The starting design is a 63-residue minibinder that lays two helices and its terminal loops against a protein tyrosine phosphatase from Bacteriovorax stolpii.

Target sequence: MKKVLFVCLGNICRSPAAEGAMVHLIKQKGLEAGFLIDSAGTSGFHEGDDPDHRMIAQAKLRNILLPSKSRPLLKSDFEKFDLIVCMDKSNFSNAKRIAEDEKHAAKLRMMTDYFQNEDLKKRFHEIPDPYYGSKKDFDLVLDLVLDACEGLLKKIHE

Starting design: QMVTLRQFLRRHARAVRRVRALYRRGHINLRAYRGQLRMLRRHRRRVLREARRAGPDKRYPIH

Both helices gather around the target's loop residue Phe45. The turn between them meets the target's Lys75 and Arg97, and the binder's tail lies along the target's Tyr131 and Tyr132. Every structure and effect described here is predicted, not measured. Throughout, substituted residues belong to the binder and their contact partners to the target.

The first variant changes Arg11 to Lys and Arg18 to Asn in the first helix. Arg11 rests on Phe45 and pairs with Asp49, while Arg18 forms a salt bridge and a hydrogen bond with Glu47. The predicted interface is better than the starting one, and this becomes the parent sequence. Lys11 keeps both contacts and adds His46, whereas Asn18 only grazes Glu47, so that salt bridge seems dispensable.

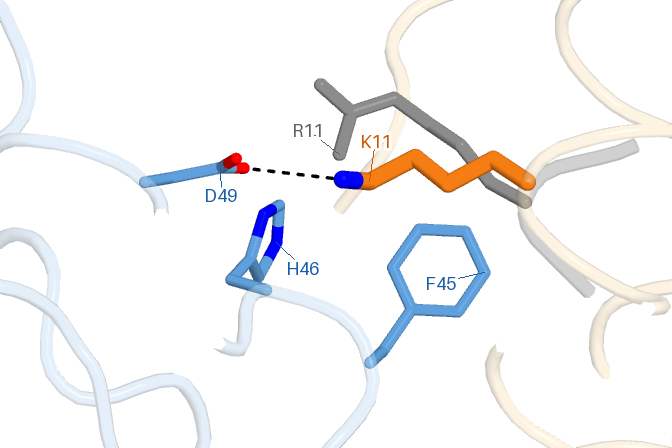
Arg11 to Lys beside the target's Phe45, His46 and Asp49, with the old side chain gray, the new one orange and target residues blue. These views use one predicted model apiece and draw its polar contacts as dashes; the description keeps to bonds found in a majority of the models.

Next come Leu40 to Tyr, at a second-helix position touching Phe45, and Tyr60 to Gln, at a tail position with no stable partner. The modelled grip is much tighter, and both are kept. Tyr40 still lies against Phe45 and now hydrogen bonds to the backbone of Gly44 and Phe45. Gln60 finds no partner, so tyrosine's combination of ring and hydroxyl is the likelier explanation, though it is not tested alone.

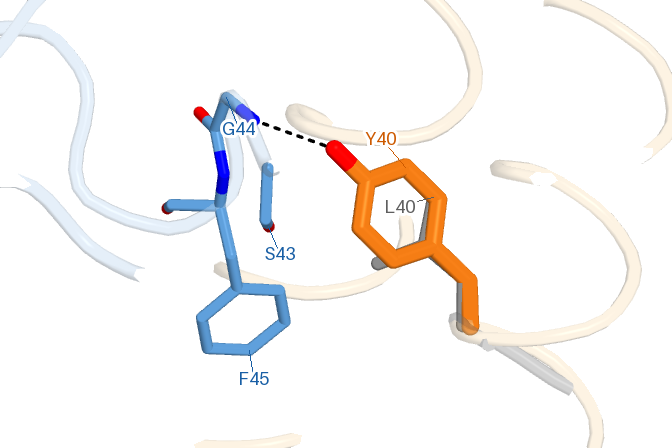
Leu40 to Tyr beside the target's Ser43, Gly44 and Phe45.

His43 to Met alters another second-helix neighbor of Phe45, and His63 to Pro replaces the last residue, which bonds to Asp129 and Tyr132 and leans on Tyr131. The pair is predicted to favor complex formation and joins the parent sequence. Met43 stays on Phe45, while Pro63 merely brushes Tyr132. A flexible, nonpolar methionine may suit the phenyl ring well enough to outweigh the lost bonds.

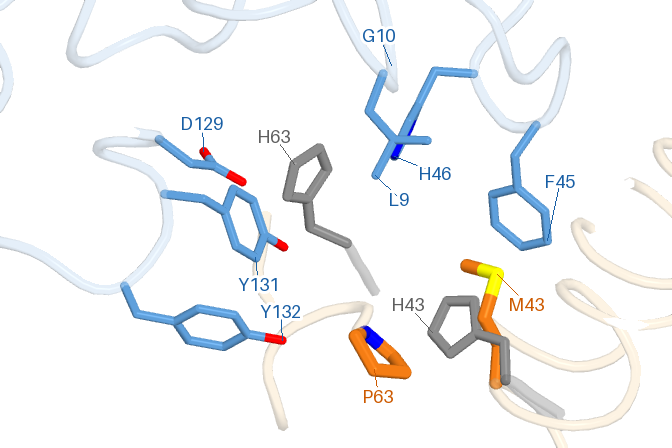
His43 to Met and His63 to Pro, with target residues including Phe45, Asp129, Tyr131 and Tyr132.

Ala15 to Leu enlarges a first-helix residue facing Phe45, and His27 to Arg changes a turn residue that bonds backbone to backbone with Lys75. The computed hold is far looser, and the parent sequence stands. No reliable pose emerges, so crowding of Phe45 by leucine is only a guess.

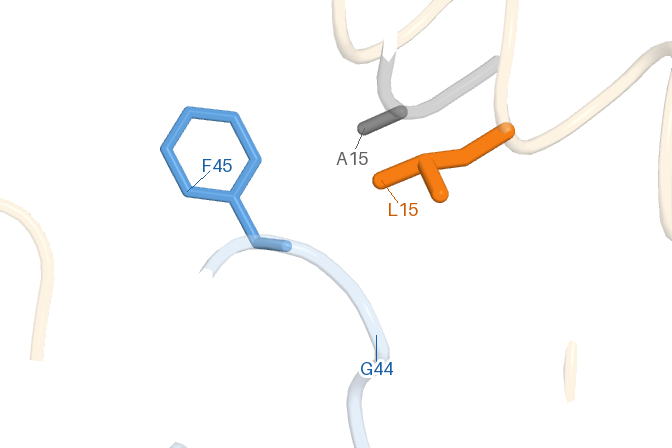
Ala15 to Leu beside the target's Gly44 and Phe45.

Gly35 to Ala adds a methyl at a second-helix position with no lasting contact. With it comes Ile62 to Pro, where isoleucine covers Phe45 and His46 and bonds through its backbone to Tyr131. The model suggests lower affinity, and neither is kept. Ala35 reaches Arg97, but Pro62 shifts to Tyr131 and Tyr132, and leaving Phe45 may be the cost.

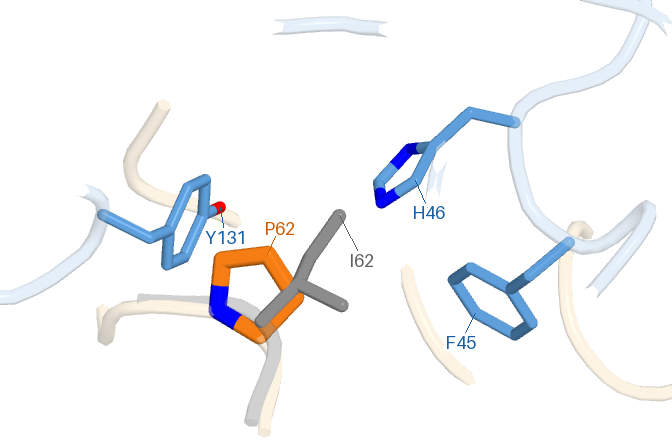
Ile62 to Pro beside the target's Phe45, His46 and Tyr131.

The following variant combines Phe8 to Val, Leu22 to Val and Asn29 to Asp. In the first helix, Phe8 meets Phe45 and Leu22 covers Pro72 and Leu74; in the turn, Asn29 bonds to the backbone of Arg97. The predicted interface is much worse, with no trustworthy placement, and the variant is dropped. Valine shortens two hydrophobic contacts and aspartate cannot donate a side-chain hydrogen bond, so any of the three could be responsible.

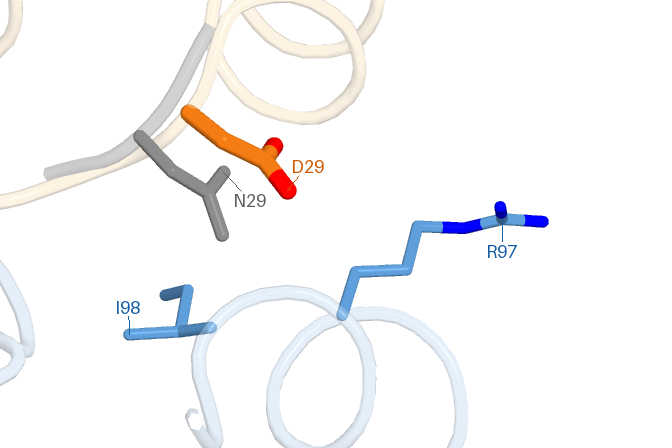
Asn29 to Asp beside the target's Arg97 and Ile98.

Gly26 to Met and His27 to Trp put larger side chains on the two turn residues whose backbones bond to Lys75. The expected grip is far looser, so both are discarded. The binder has no dependable pose, but the turn may need glycine's conformational freedom or lack room for the bulk.

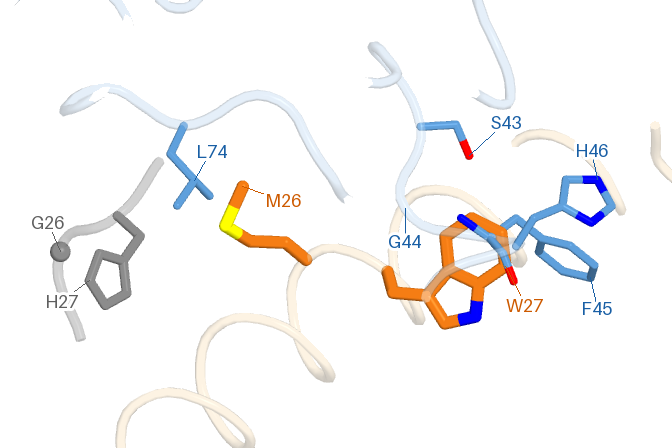
Gly26 to Met and His27 to Trp, laid onto the parent's pose, with the target's Ser43 through His46 and Leu74.

Ile28 to Asp changes a turn residue that skims Leu73 and Lys75, and Tyr40 to Glu replaces the ring bonded to the Phe45 loop. Together they are predicted to disfavor complex formation strongly, and the parent sequence is retained. No convincing pose remains. A carboxylate at position 40 would presumably be a poor partner for a phenyl ring and backbone carbonyls.

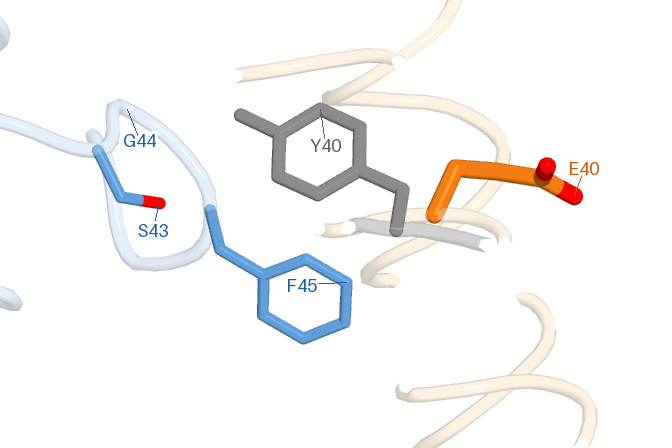
Tyr40 to Glu, laid onto the parent's pose, beside the target's Ser43, Gly44 and Phe45.

Phe8 to Met and Tyr40 to Ser replace two aromatic neighbors of Phe45, while Gln36 to Tyr changes a second-helix residue bonded to the backbone of Thr42 and Gly44. The modelled hold is much looser, the placement is uncertain, and none is adopted. Serine has a hydroxyl but lacks tyrosine's reach, though all three substitutions could disturb the fit around this loop.

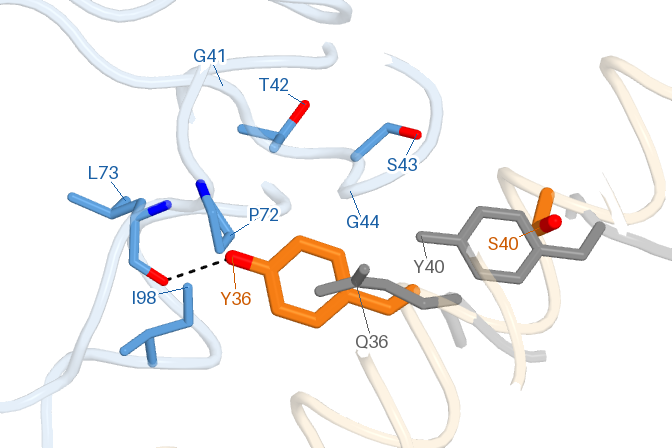
Gln36 to Tyr and Tyr40 to Ser, with target residues including Thr42, Ser43 and Gly44.

Met39 to Lys puts a charge where the second helix touches Leu9 and Ser43, and Ile62 to Val trims the tail residue on Phe45 and His46. Predicted affinity falls, so the parent sequence stays. Val62 preserves isoleucine's contacts, but Lys39 leaves both partners and only grazes Asn94, and the binder's Ala32 loses Ile98. That makes the lysine the stronger suspect.

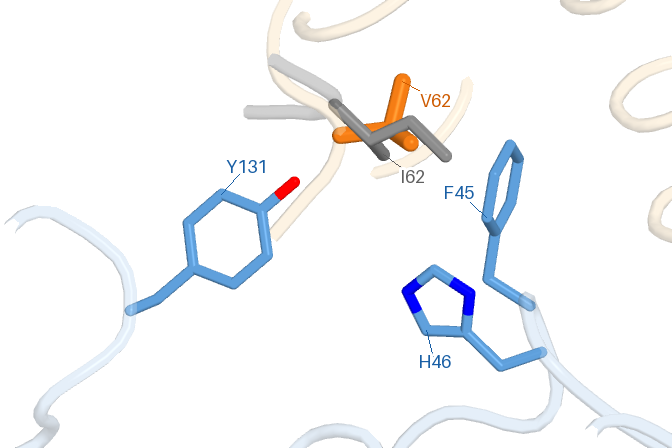
Ile62 to Val beside the target's Phe45, His46 and Tyr131.

Ala15 to Gln revisits the small residue facing Phe45, along with Arg31 to Glu, where the second helix bonds to the backbone of Arg97. The computed interface is far worse, and the pair is set aside. Gln15 still touches Phe45, and Glu31 trades the backbone bond for a salt bridge with Arg97, while the binder's Lys11 slips off His46. The new charge pair may not repay the lost bond, or position 15 may be short of space.

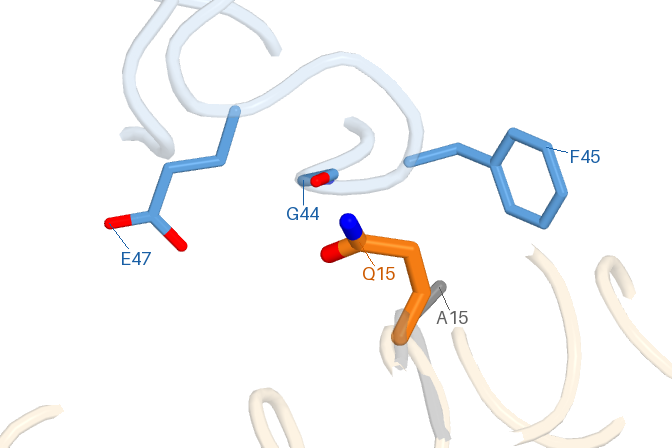
Ala15 to Gln beside the target's Gly44, Phe45 and Glu47.

Gly35 to Ala returns at its unengaged helix position, now with Pro61 to Met in the tail, where proline lies on Tyr131 and Tyr132. The predicted grip is tighter, and both enter the parent sequence. Met61 keeps both tyrosines, Ala35 lightly touches Arg97, and the binder's Arg38 no longer sits near that like charge. Less repulsion, a steadier helix or a more adaptable tail could each contribute.

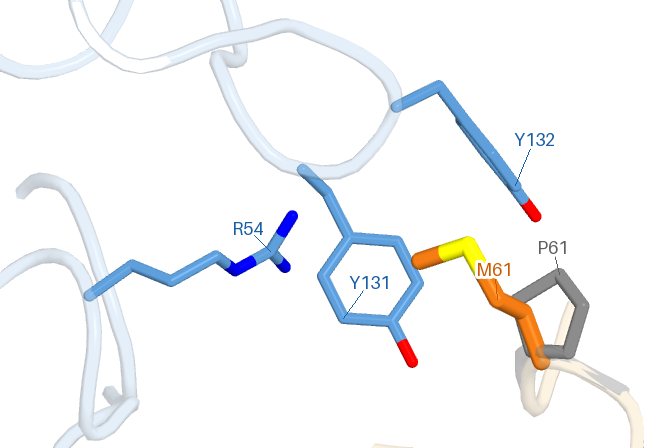
Pro61 to Met beside the target's Arg54, Tyr131 and Tyr132.

Leu37 to Met, at a second-helix position without a stable partner, is paired with Ile62 to Pro, again replacing the contact with Phe45, His46 and Tyr131. The model has this disfavoring complex formation, and it is not kept. Neither new residue engages the target, and the binder's Gln1 and Met61 both lose Tyr131, which suggests a tail coming away.

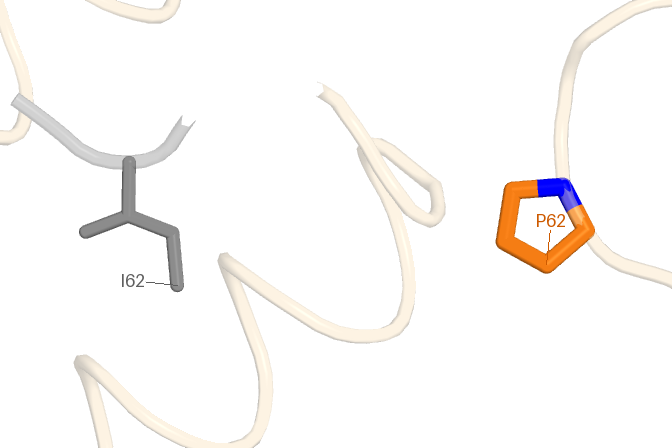
Ile62 to Pro, with the old binder laid onto the new pose and no target residue near enough to draw.

The same Ile62 to Pro is then combined with Val3 to Ile and Arg59 to Leu, two loop positions lacking steady contacts. The computed hold is tighter, and all three are carried forward. This time Pro62 stays on Phe45 and bonds through its backbone to His46. The binder's Gln60 reaches Tyr132, and its Met61 gains His46 and a backbone bond to Tyr131. Proline's effect thus seems to depend on its context, although Ile3 and Leu59 make no lasting contact that would explain why.

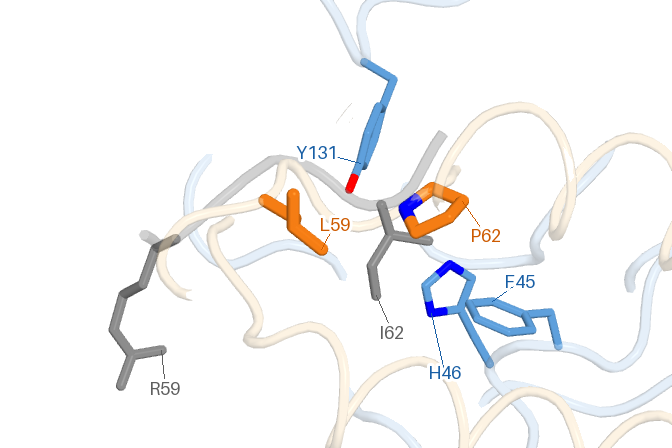
Ile62 to Pro and Arg59 to Leu, with the target's Phe45, His46 and Tyr131.

Leu22 to Gln, Ala35 to Tyr and Pro62 to Ser alter the contacts with Pro72 and Leu74, with Arg97, and with Phe45 and His46, respectively. The model suggests much lower affinity, and the parent sequence is unchanged. Gln22 loses Pro72, and Ser62 keeps the His46 bond but leaves Phe45. Tyr35 adds Asn94, which apparently cannot offset two reduced nonpolar contacts.

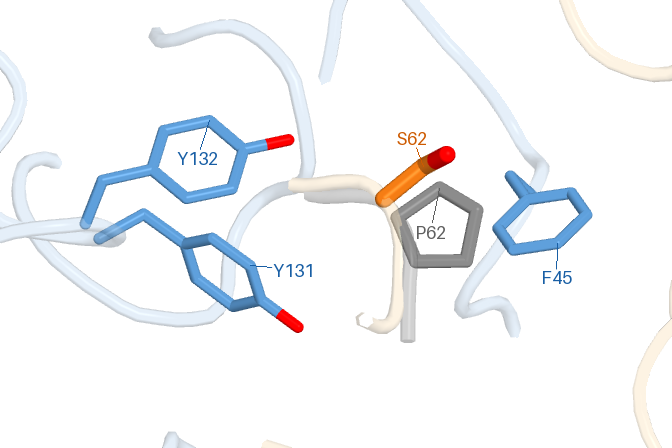
Pro62 to Ser beside the target's Phe45, Tyr131 and Tyr132.

Tyr40 to His shortens the aromatic residue bonded to Gly44 and Phe45, and Gln60 to Tyr restores the original residue at a position now touching Tyr132. The predicted interface is far worse, and neither is retained. His40 still meets Phe45 but makes neither backbone bond, and Tyr60 has no stable partner. Those bonds probably matter, although position 60 changes here too.

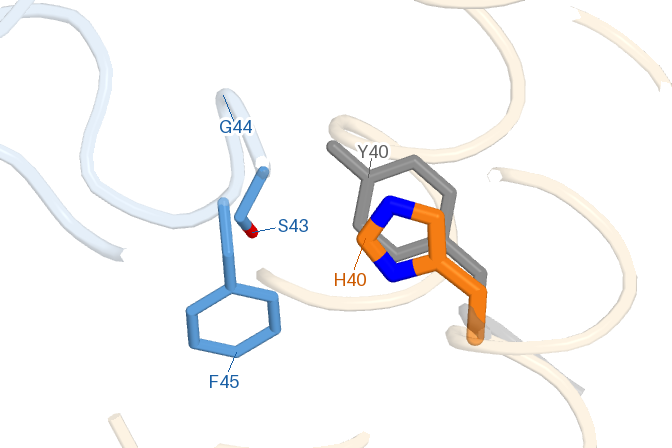
Tyr40 to His beside the target's Ser43, Gly44 and Phe45.

The best design is therefore the variant that adds Ile3, Leu59 and Pro62 to the earlier retained Lys11, Asn18, Ala35, Tyr40, Met43, Gln60, Met61 and Pro63. It is predicted to bind far better than the starting design, with a confidently modelled interface.

Final design: QMITLRQFLRKHARAVRNVRALYRRGHINLRAYRAQLRMYRRMRRRVLREARRAGPDKLQMPP

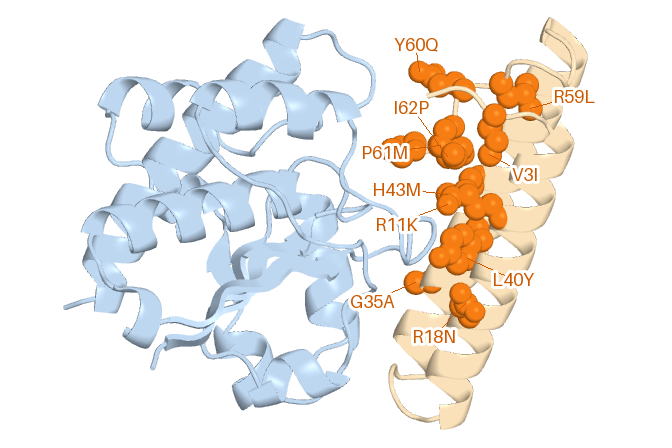
The whole final complex, with the target pale blue, the binder pale orange and the side chains that differ from the start as orange spheres.

The predictions favor a binder that encloses the target's Phe45, using an aromatic Phe8, a small Ala15, a nonpolar Met43 and a Tyr40 long enough to hydrogen bond to the target's loop backbone. The binder's Lys11 lies on the same ring and pairs with the target's Asp49. Around this center, the favored designs keep Leu22 on the target's Pro72 and Leu74, Met39 on its Ser43, the Gly26 and His27 backbone on its Lys75, and hydrogen-bond donors at positions 29 and 31 for the backbone of its Arg97. The tail does best lying along the target's His46, Tyr131 and Tyr132, with a nonpolar residue 62 that stays on Phe45.

Since substitutions always come in groups, the cautions apply to combinations. The predictions disfavor those that enlarge binder position 15, add bulk to the turn, place acids at 28, 29 or 31, put polar side chains at 22 or 39, or give up the tyrosine at 40.